Client: My target is an HMA domain-containing protein from unclassified Spirochaetota: MGHCSGCDGNCSGESCDTHSHGDCGGCEDITLTIKNFSQEAGRASLKMLSRFTAVKKSRLSGNKLLFKLASPSEITRIKSFLKDKGIQLV

My starting binder is a nanobody, numbered sequentially rather than by an antibody scheme: QVQLVESGGGLVQAGGSLRLSCAASGFLSNIIEMGWYRQAPGKEREFVAAIIVKSGSTYYADSVKGRFTISRDNAKNTVYLQMNSLKPEDTAVYYCAVEKALRPGTPESNYYWGQGTQVTVSS

Backbone model:
Amino acid sequence: MGHCSGCDGNCSGESCDTHSHGDCGGCEDITLTIKNFSQEAGRASLKMLSRFTAVKKSRLSGNKLLFKLASPSEITRIKSFLKDKGIQLV
Amino acid sequence: QVQLVESGGGLVQAGGSLRLSCAASGFLSNIIEMGWYRQAPGKEREFVAAIIVKSGSTYYADSVKGRFTISRDNAKNTVYLQMNSLKPEDTAVYYCAVEKALRPGTPESNYYWGQGTQVTVSS
Repeated sequence: MGHCSGCDGNCSGESCDTHSHGDCGGCEDITLTIKNFSQEAGRASLKMLSRFTAVKKSRLSGNKLLFKLASPSEITRIKSFLKDKGIQLV
Repeated sequence: QVQLVESGGGLVQAGGSLRLSCAASGFLSNIIEMGWYRQAPGKEREFVAAIIVKSGSTYYADSVKGRFTISRDNAKNTVYLQMNSLKPEDTAVYYCAVEKALRPGTPESNYYWGQGTQVTVSS
């Protein structure tokens, strides 16, 4: 079991994610739910998140878009960008 | 279906400025975004700046924030990239890009690209 969150970024064996090279010690875990989900919307959403360097480790889980956010103030711009691009969020 | 013509590229000294223009024509319905990408030799094409047509919101790559400004002339379907404080690492072919929705209100889209304009920043 790993100890993490605020570690040196090389947590192992615990709930920490050890795969981040940029260290996200101040990152928030973000979950956004895609309304009327499709694989196309999911893949498009991941590509759209790549526009934001504050976004780390983005992935899909079902109809949910999961990522770590290094700059909490960016969440409003990220949600607006996704909506502008046609992604419907719950 | 969409034609894009870039202009304004050239050779400039580090610290200098250039203004790129891109005139869009053809079938311009359902445009989501207009913007600029660039590709340096041996590198993948990377995002530079974009403006969302409906909202007017602008987005920039971190490497250009504070130095580059994107703007749009709605009447002429023209987008501009004002590039200030240019650095040698900004050297690349700059491509105008337009994203059109495949259907209104959906995330599926096609990208249309211009021919590119060379920007070279000497040290």

How does it sit?

Consultant: All structures and binding effects here are computed, not measured. The nanobody lies against a largely helical surface. Its Glu33 forms salt bridges with target Arg51 and Lys85, its CDR2 loop covers target Arg77, Phe81 and Asp84, and Pro107 in CDR3 touches target Ala41 and Ile87.

Client: What is your verdict on isoleucine in place of the binder's Tyr59: help, hindrance or neither?

Consultant: A predicted help. This CDR2 position keeps target Phe52 and Phe81 and trades Arg77 for Arg51. A compact hydrophobic side chain seems to suit those rings here. This becomes the working design.

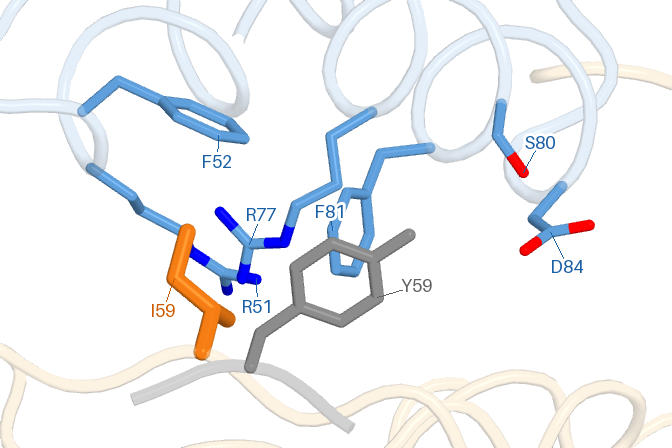
Isoleucine in place of Tyr59 near target Arg51, Phe52 and Phe81, with the old side chain gray, the new orange and target residues blue. In every panel, a dashed line is a polar contact in that particular model; the text follows the consensus of the predictions, so the two can differ.

Client: Is phenylalanine in place of Pro107 likely to harm binding?

Consultant: Yes, the predicted harm is large. Proline rests against target Ala41 and Gly86, while the variant has no reliable placement, leaving the cause unclear.

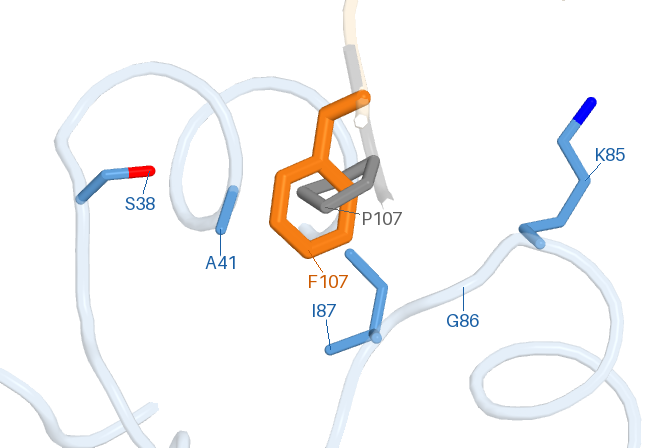
Phenylalanine in place of Pro107, near target Ala41, Gly86 and Ile87.

Client: With tryptophan in place of Ile52, does the binder hold on as well?

Consultant: No, it is expected to hold far less well. Isoleucine in CDR2 fits against target Phe81 and Asp84. Tryptophan may be too bulky, though no dependable structure confirms that.

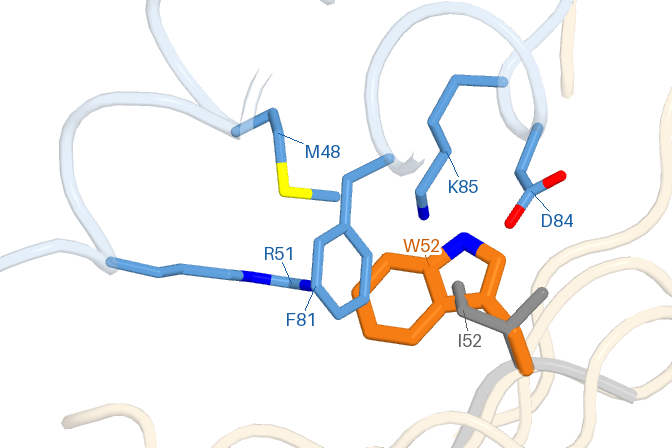
Tryptophan in place of Ile52, overlaid on the earlier pose near target Phe81 and Asp84.

Client: What would you expect methionine in place of Pro107 to do to binding?

Consultant: Probably weaken it. Methionine keeps target Ala41 and Gly86 and adds Ile87, so the contacts don't explain the predicted loss.

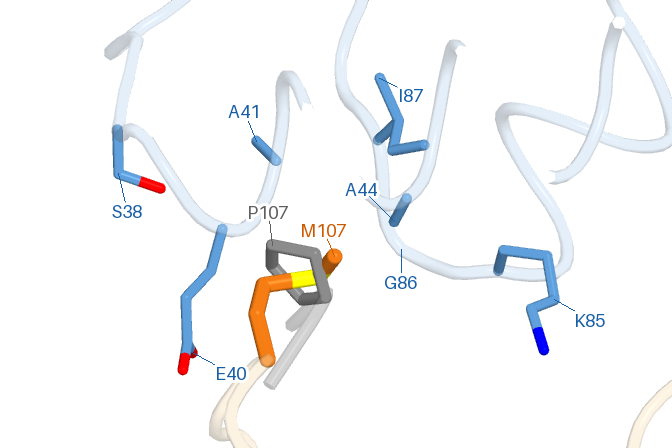
Methionine in place of Pro107, near target Ala41, Gly86 and Ile87.

Client: Could serine in place of Glu33 cost the binder some grip?

Consultant: Yes, the modelled grip loosens greatly, and the binder's placement becomes uncertain. Short, neutral serine presumably cannot replace this CDR1 glutamate's salt bridges to target Arg51 and Lys85.

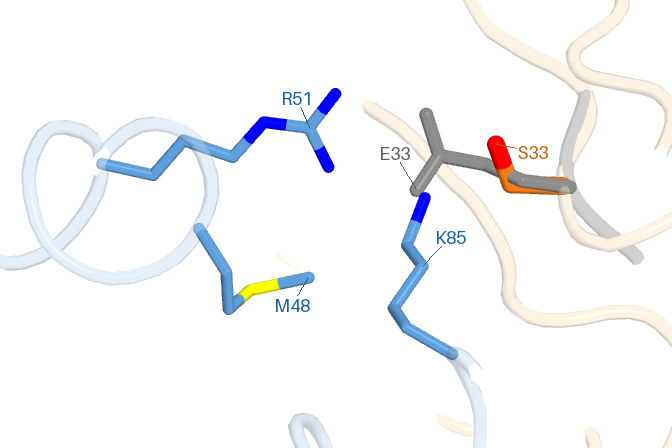
Serine in place of Glu33, overlaid on the earlier pose near target Arg51 and Lys85.

Client: Does valine in place of Thr58 weaken the interaction?

Consultant: Yes, in the prediction it does. Either residue bonds to target Arg77 through the CDR2 backbone, so that contact offers no explanation.

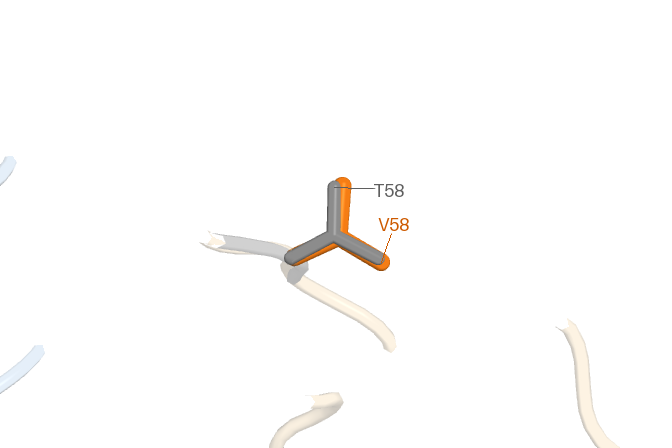
Valine in place of Thr58, with no target residue close enough to draw.

Client: Is asparagine in place of Ser57 a help or a hindrance?

Consultant: A help, as computed. This CDR2 residue still touches target Phe81 and gains a hydrogen bond to Ser80, plausibly because the amide reaches farther. It joins Ile59 in the working design.

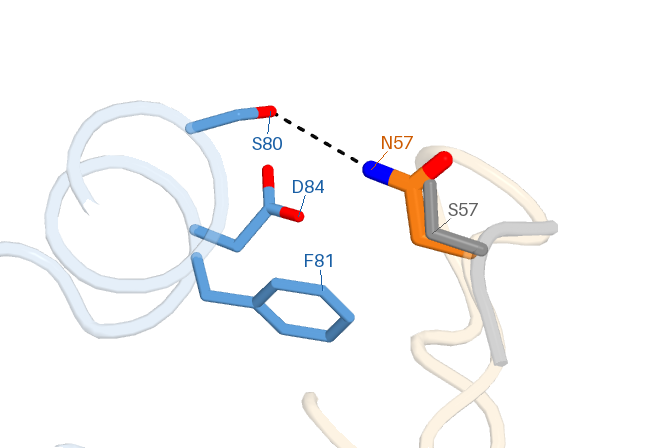
Asparagine in place of Ser57, near target Ser80, Phe81 and Asp84.

Client: On that background, is phenylalanine in place of Pro107 likely to be harmful?

Consultant: Yes, it is predicted to be very harmful. The ring adds target Glu40, Ala44 and Ile87 to proline's contacts, but binder Asn57, Glu108 and Tyr111 lose their packing against target Phe81, Glu40 and Lys47, respectively. Accommodating it may disturb the fit elsewhere.

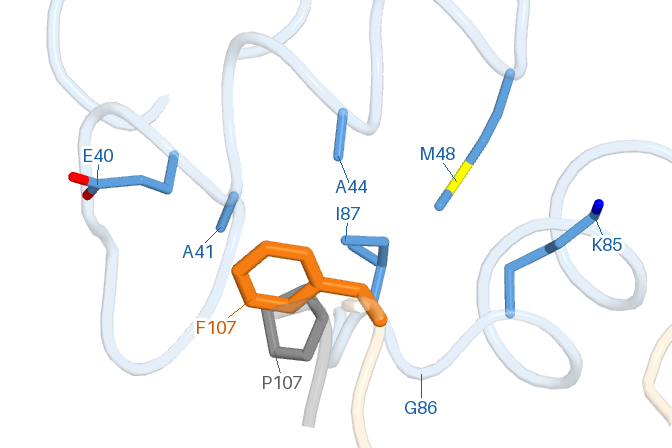
Phenylalanine in place of Pro107, near target Glu40, Ala44 and Ile87.

Client: With tyrosine in place of Ile59 and phenylalanine in place of Pro107 together, does it hold on as well?

Consultant: Yes, and even better, by prediction. Tyr59 leaves target Arg51 and Phe52, lies against Arg77 and Phe81, and hydrogen-bonds to Asp84 and the backbone of Ser80 and Phe81. Binder Phe107 now also reaches target Met48 and makes a backbone hydrogen bond to Glu40. Binder Asn57 shifts from target Ser80 to Asp84, and framework Lys65 pairs with target Glu74.

Each residue fared worse earlier without the other, suggesting that they cooperate. Both enter the working design.

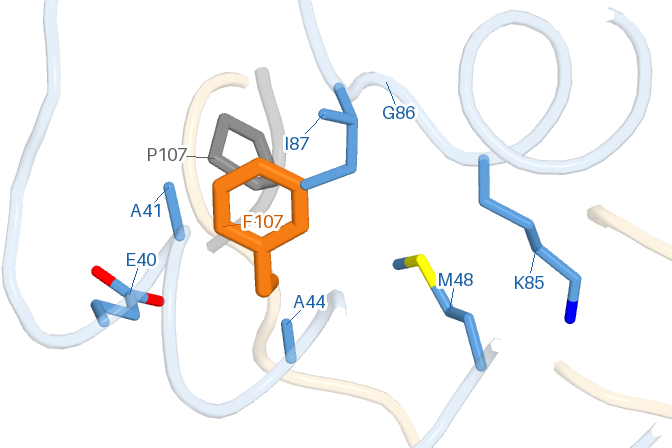
Phenylalanine in place of Pro107 in the paired trial, near target Glu40, Ala44 and Met48.

Client: What would you expect from serine in place of Tyr59 plus isoleucine in place of Tyr111?

Consultant: Much weaker predicted binding. Serine exchanges tyrosine's network for a hydrogen bond to target Arg51, while binder position 111 in CDR3 and framework Tyr37 both lose their bonds to that arginine. This trial cannot apportion blame between the mutations.

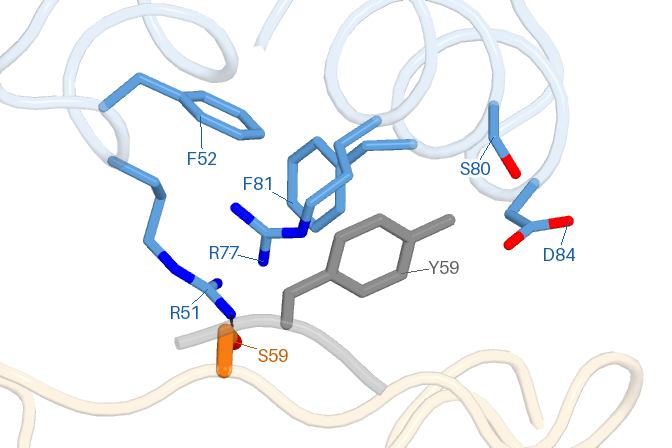
Serine in place of Tyr59, near target Arg51, Phe81 and Asp84.

Client: Could leucine in place of Tyr59 cost some grip?

Consultant: Yes, the computed grip loosens sharply. Leucine touches target Arg51, Phe52 and Phe81, as isoleucine did, but lacks tyrosine's hydrogen bonds. Binder Phe107 also loses target Met48 and its bond to Glu40, again suggesting that the positions are coupled.

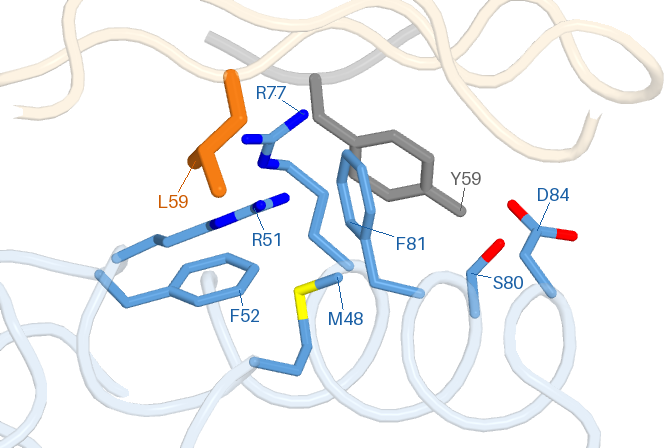
Leucine in place of Tyr59, near target Arg51, Phe52 and Phe81.

Client: Does phenylalanine in place of Tyr59 weaken the interaction?

Consultant: Yes, the modelled interaction weakens, though less than with leucine. The ring keeps target Arg77 and Phe81, but the hydrogen bonds go with the hydroxyl. Both ring and hydroxyl appear to contribute.

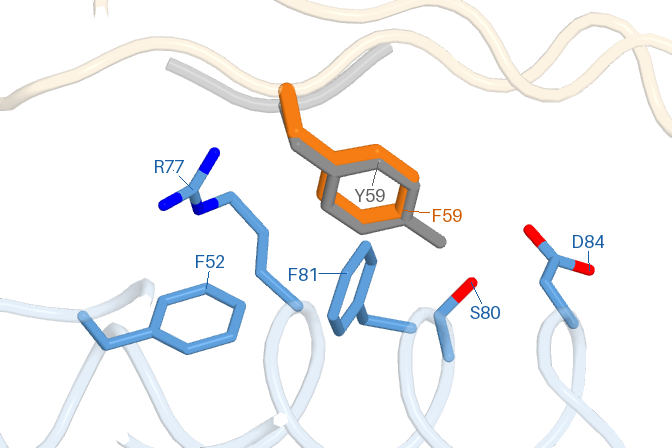
Phenylalanine in place of Tyr59, near target Arg77, Phe81 and Asp84.

Client: What is your verdict on tryptophan in place of Asn57?

Consultant: A predicted hindrance. Tryptophan leans on target Thr76 and Arg77 instead of bonding to Asp84, and binder Tyr59 loses its hydrogen bonds too. The bulk probably disrupts this polar cluster.

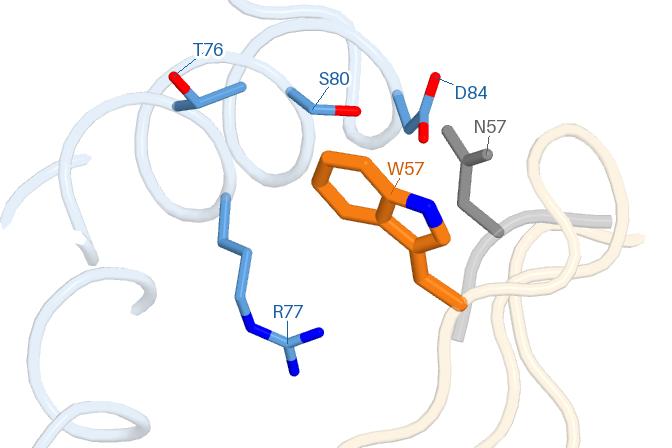
Tryptophan in place of Asn57, near target Thr76, Arg77 and Asp84.

Client: Is histidine in place of Phe107 likely to be harmful?

Consultant: Yes, harm is expected. Histidine retains every contact except target Met48, whose greasy side chain probably prefers the larger, less polar phenyl ring.

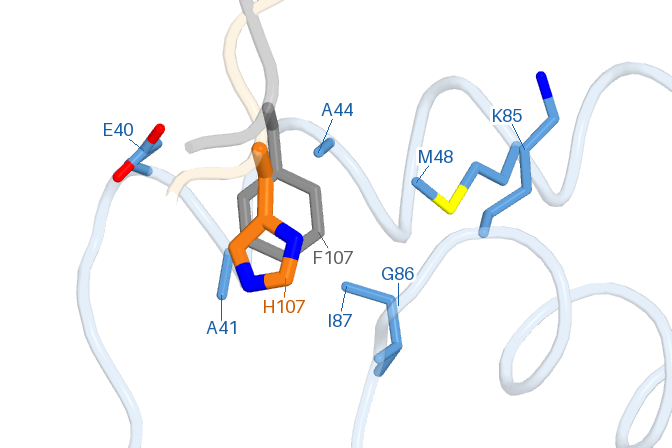
Histidine in place of Phe107, near target Ala44, Met48 and Ile87.

Client: With tyrosine in place of Asn57, does the binder hold on as before?

Consultant: No, it holds less well in the prediction. It also sits differently, with tyrosine against target Arg43, Leu46 and Leu60 rather than Asp84, so a purely local explanation is unsafe.

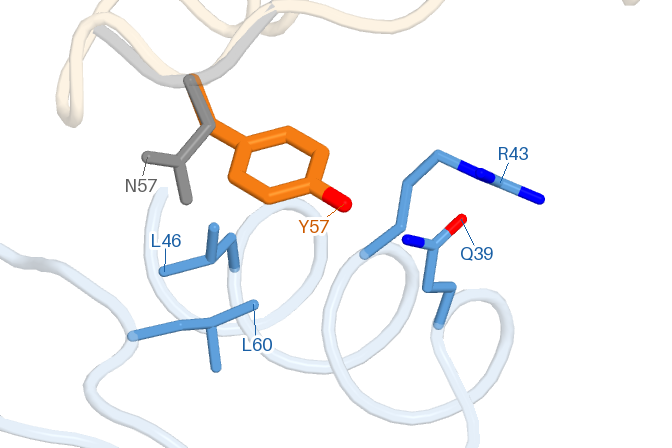
Tyrosine in place of Asn57 near target Arg43, Leu46 and Leu60, with the old binder overlaid on the new pose.

Client: What should arginine in place of Ser55 do to binding, if anything?

Consultant: It is expected to weaken it greatly. The small CDR2 serine hydrogen-bonds to target Asp84, whereas arginine only grazes it. Opposite charge apparently cannot make up for unsuitable geometry.

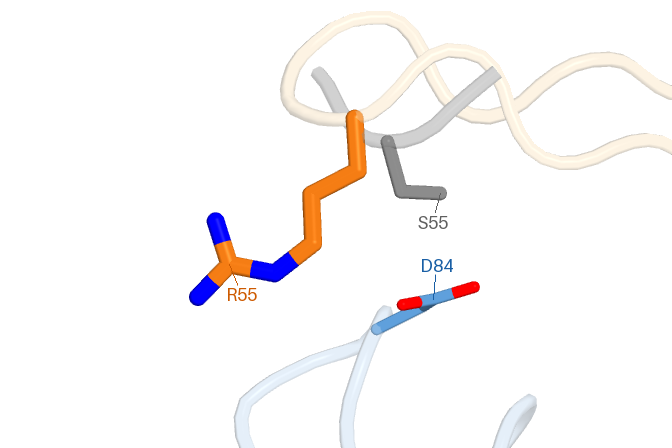
Arginine in place of Ser55, near target Asp84.

Client: Could proline in place of Phe107 plus tyrosine in place of Glu108 cost some grip?

Consultant: Yes, the predicted grip is far looser. Proline retains only target Ala41 and Ile87. Binder Tyr108 bonds to target Ser38 and rests on Glu40, which glutamate hardly reached. Losing the phenyl ring may outweigh those gains, but neither mutation is isolated here.

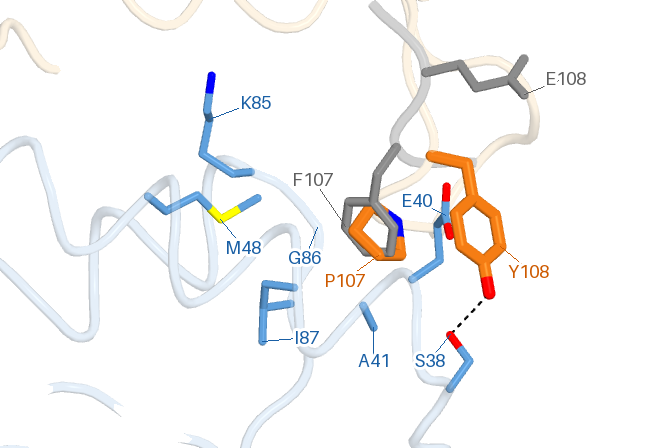
Proline in place of Phe107 and tyrosine in place of Glu108, near target Ser38, Glu40 and Ala41.

Client: Does leucine in place of Ile52 weaken the interaction?

Consultant: Yes, as modelled. Leucine keeps target Asp84 and adds Phe81 and Lys85, so the contacts leave the decline unexplained.

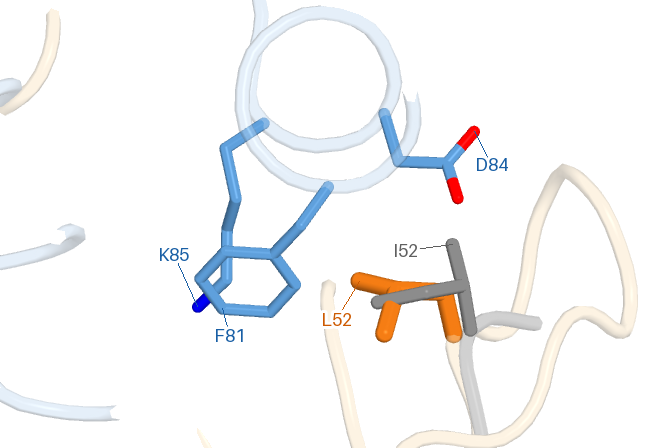
Leucine in place of Ile52, near target Phe81, Asp84 and Lys85.

Client: And serine in place of Thr58: help, hindrance or neither?

Consultant: Neither, really, by prediction. The backbone bond to target Arg77 persists. Since valine fared worse earlier, the hydroxyl may matter more than the methyl. The working design keeps threonine.

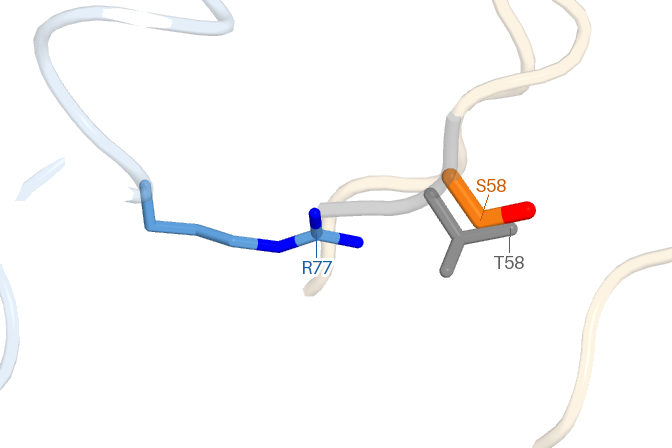
Serine in place of Thr58, near target Arg77.

Client: Which design comes out best overall?

Consultant: The one with asparagine in place of Ser57 and phenylalanine in place of Pro107, with Tyr59 restored. It is predicted to bind far better than the start, with a confidently modelled interface: QVQLVESGGGLVQAGGSLRLSCAASGFLSNIIEMGWYRQAPGKEREFVAAIIVKSGNTYYADSVKGRFTISRDNAKNTVYLQMNSLKPEDTAVYYCAVEKALRPGTFESNYYWGQGTQVTVSS

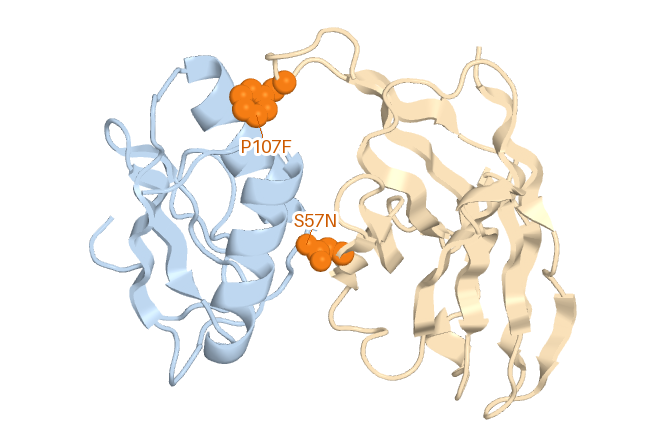
The whole final complex, target pale blue and binder pale orange, with binder Asn57 and Phe107 as orange spheres.

Client: So what does this target want from a binder?

Consultant: The predictions favor an acidic residue at binder position 33, between target Arg51 and Lys85, accompanied by binder Tyr37, Glu99 and Tyr111. Around target Asp84, they favor isoleucine at binder position 52 and compact hydrogen bonders, serine at 55 and asparagine at 57. Position 58 accepts threonine or serine.

They also favor a pairing: binder Tyr59, with ring and hydroxyl engaged around target Phe81, and binder Phe107, across target Ala41, Ala44, Met48 and Ile87. They argue against removing the charge at 33, adding bulk at 52, 55 or 57, and using Phe107 without Tyr59.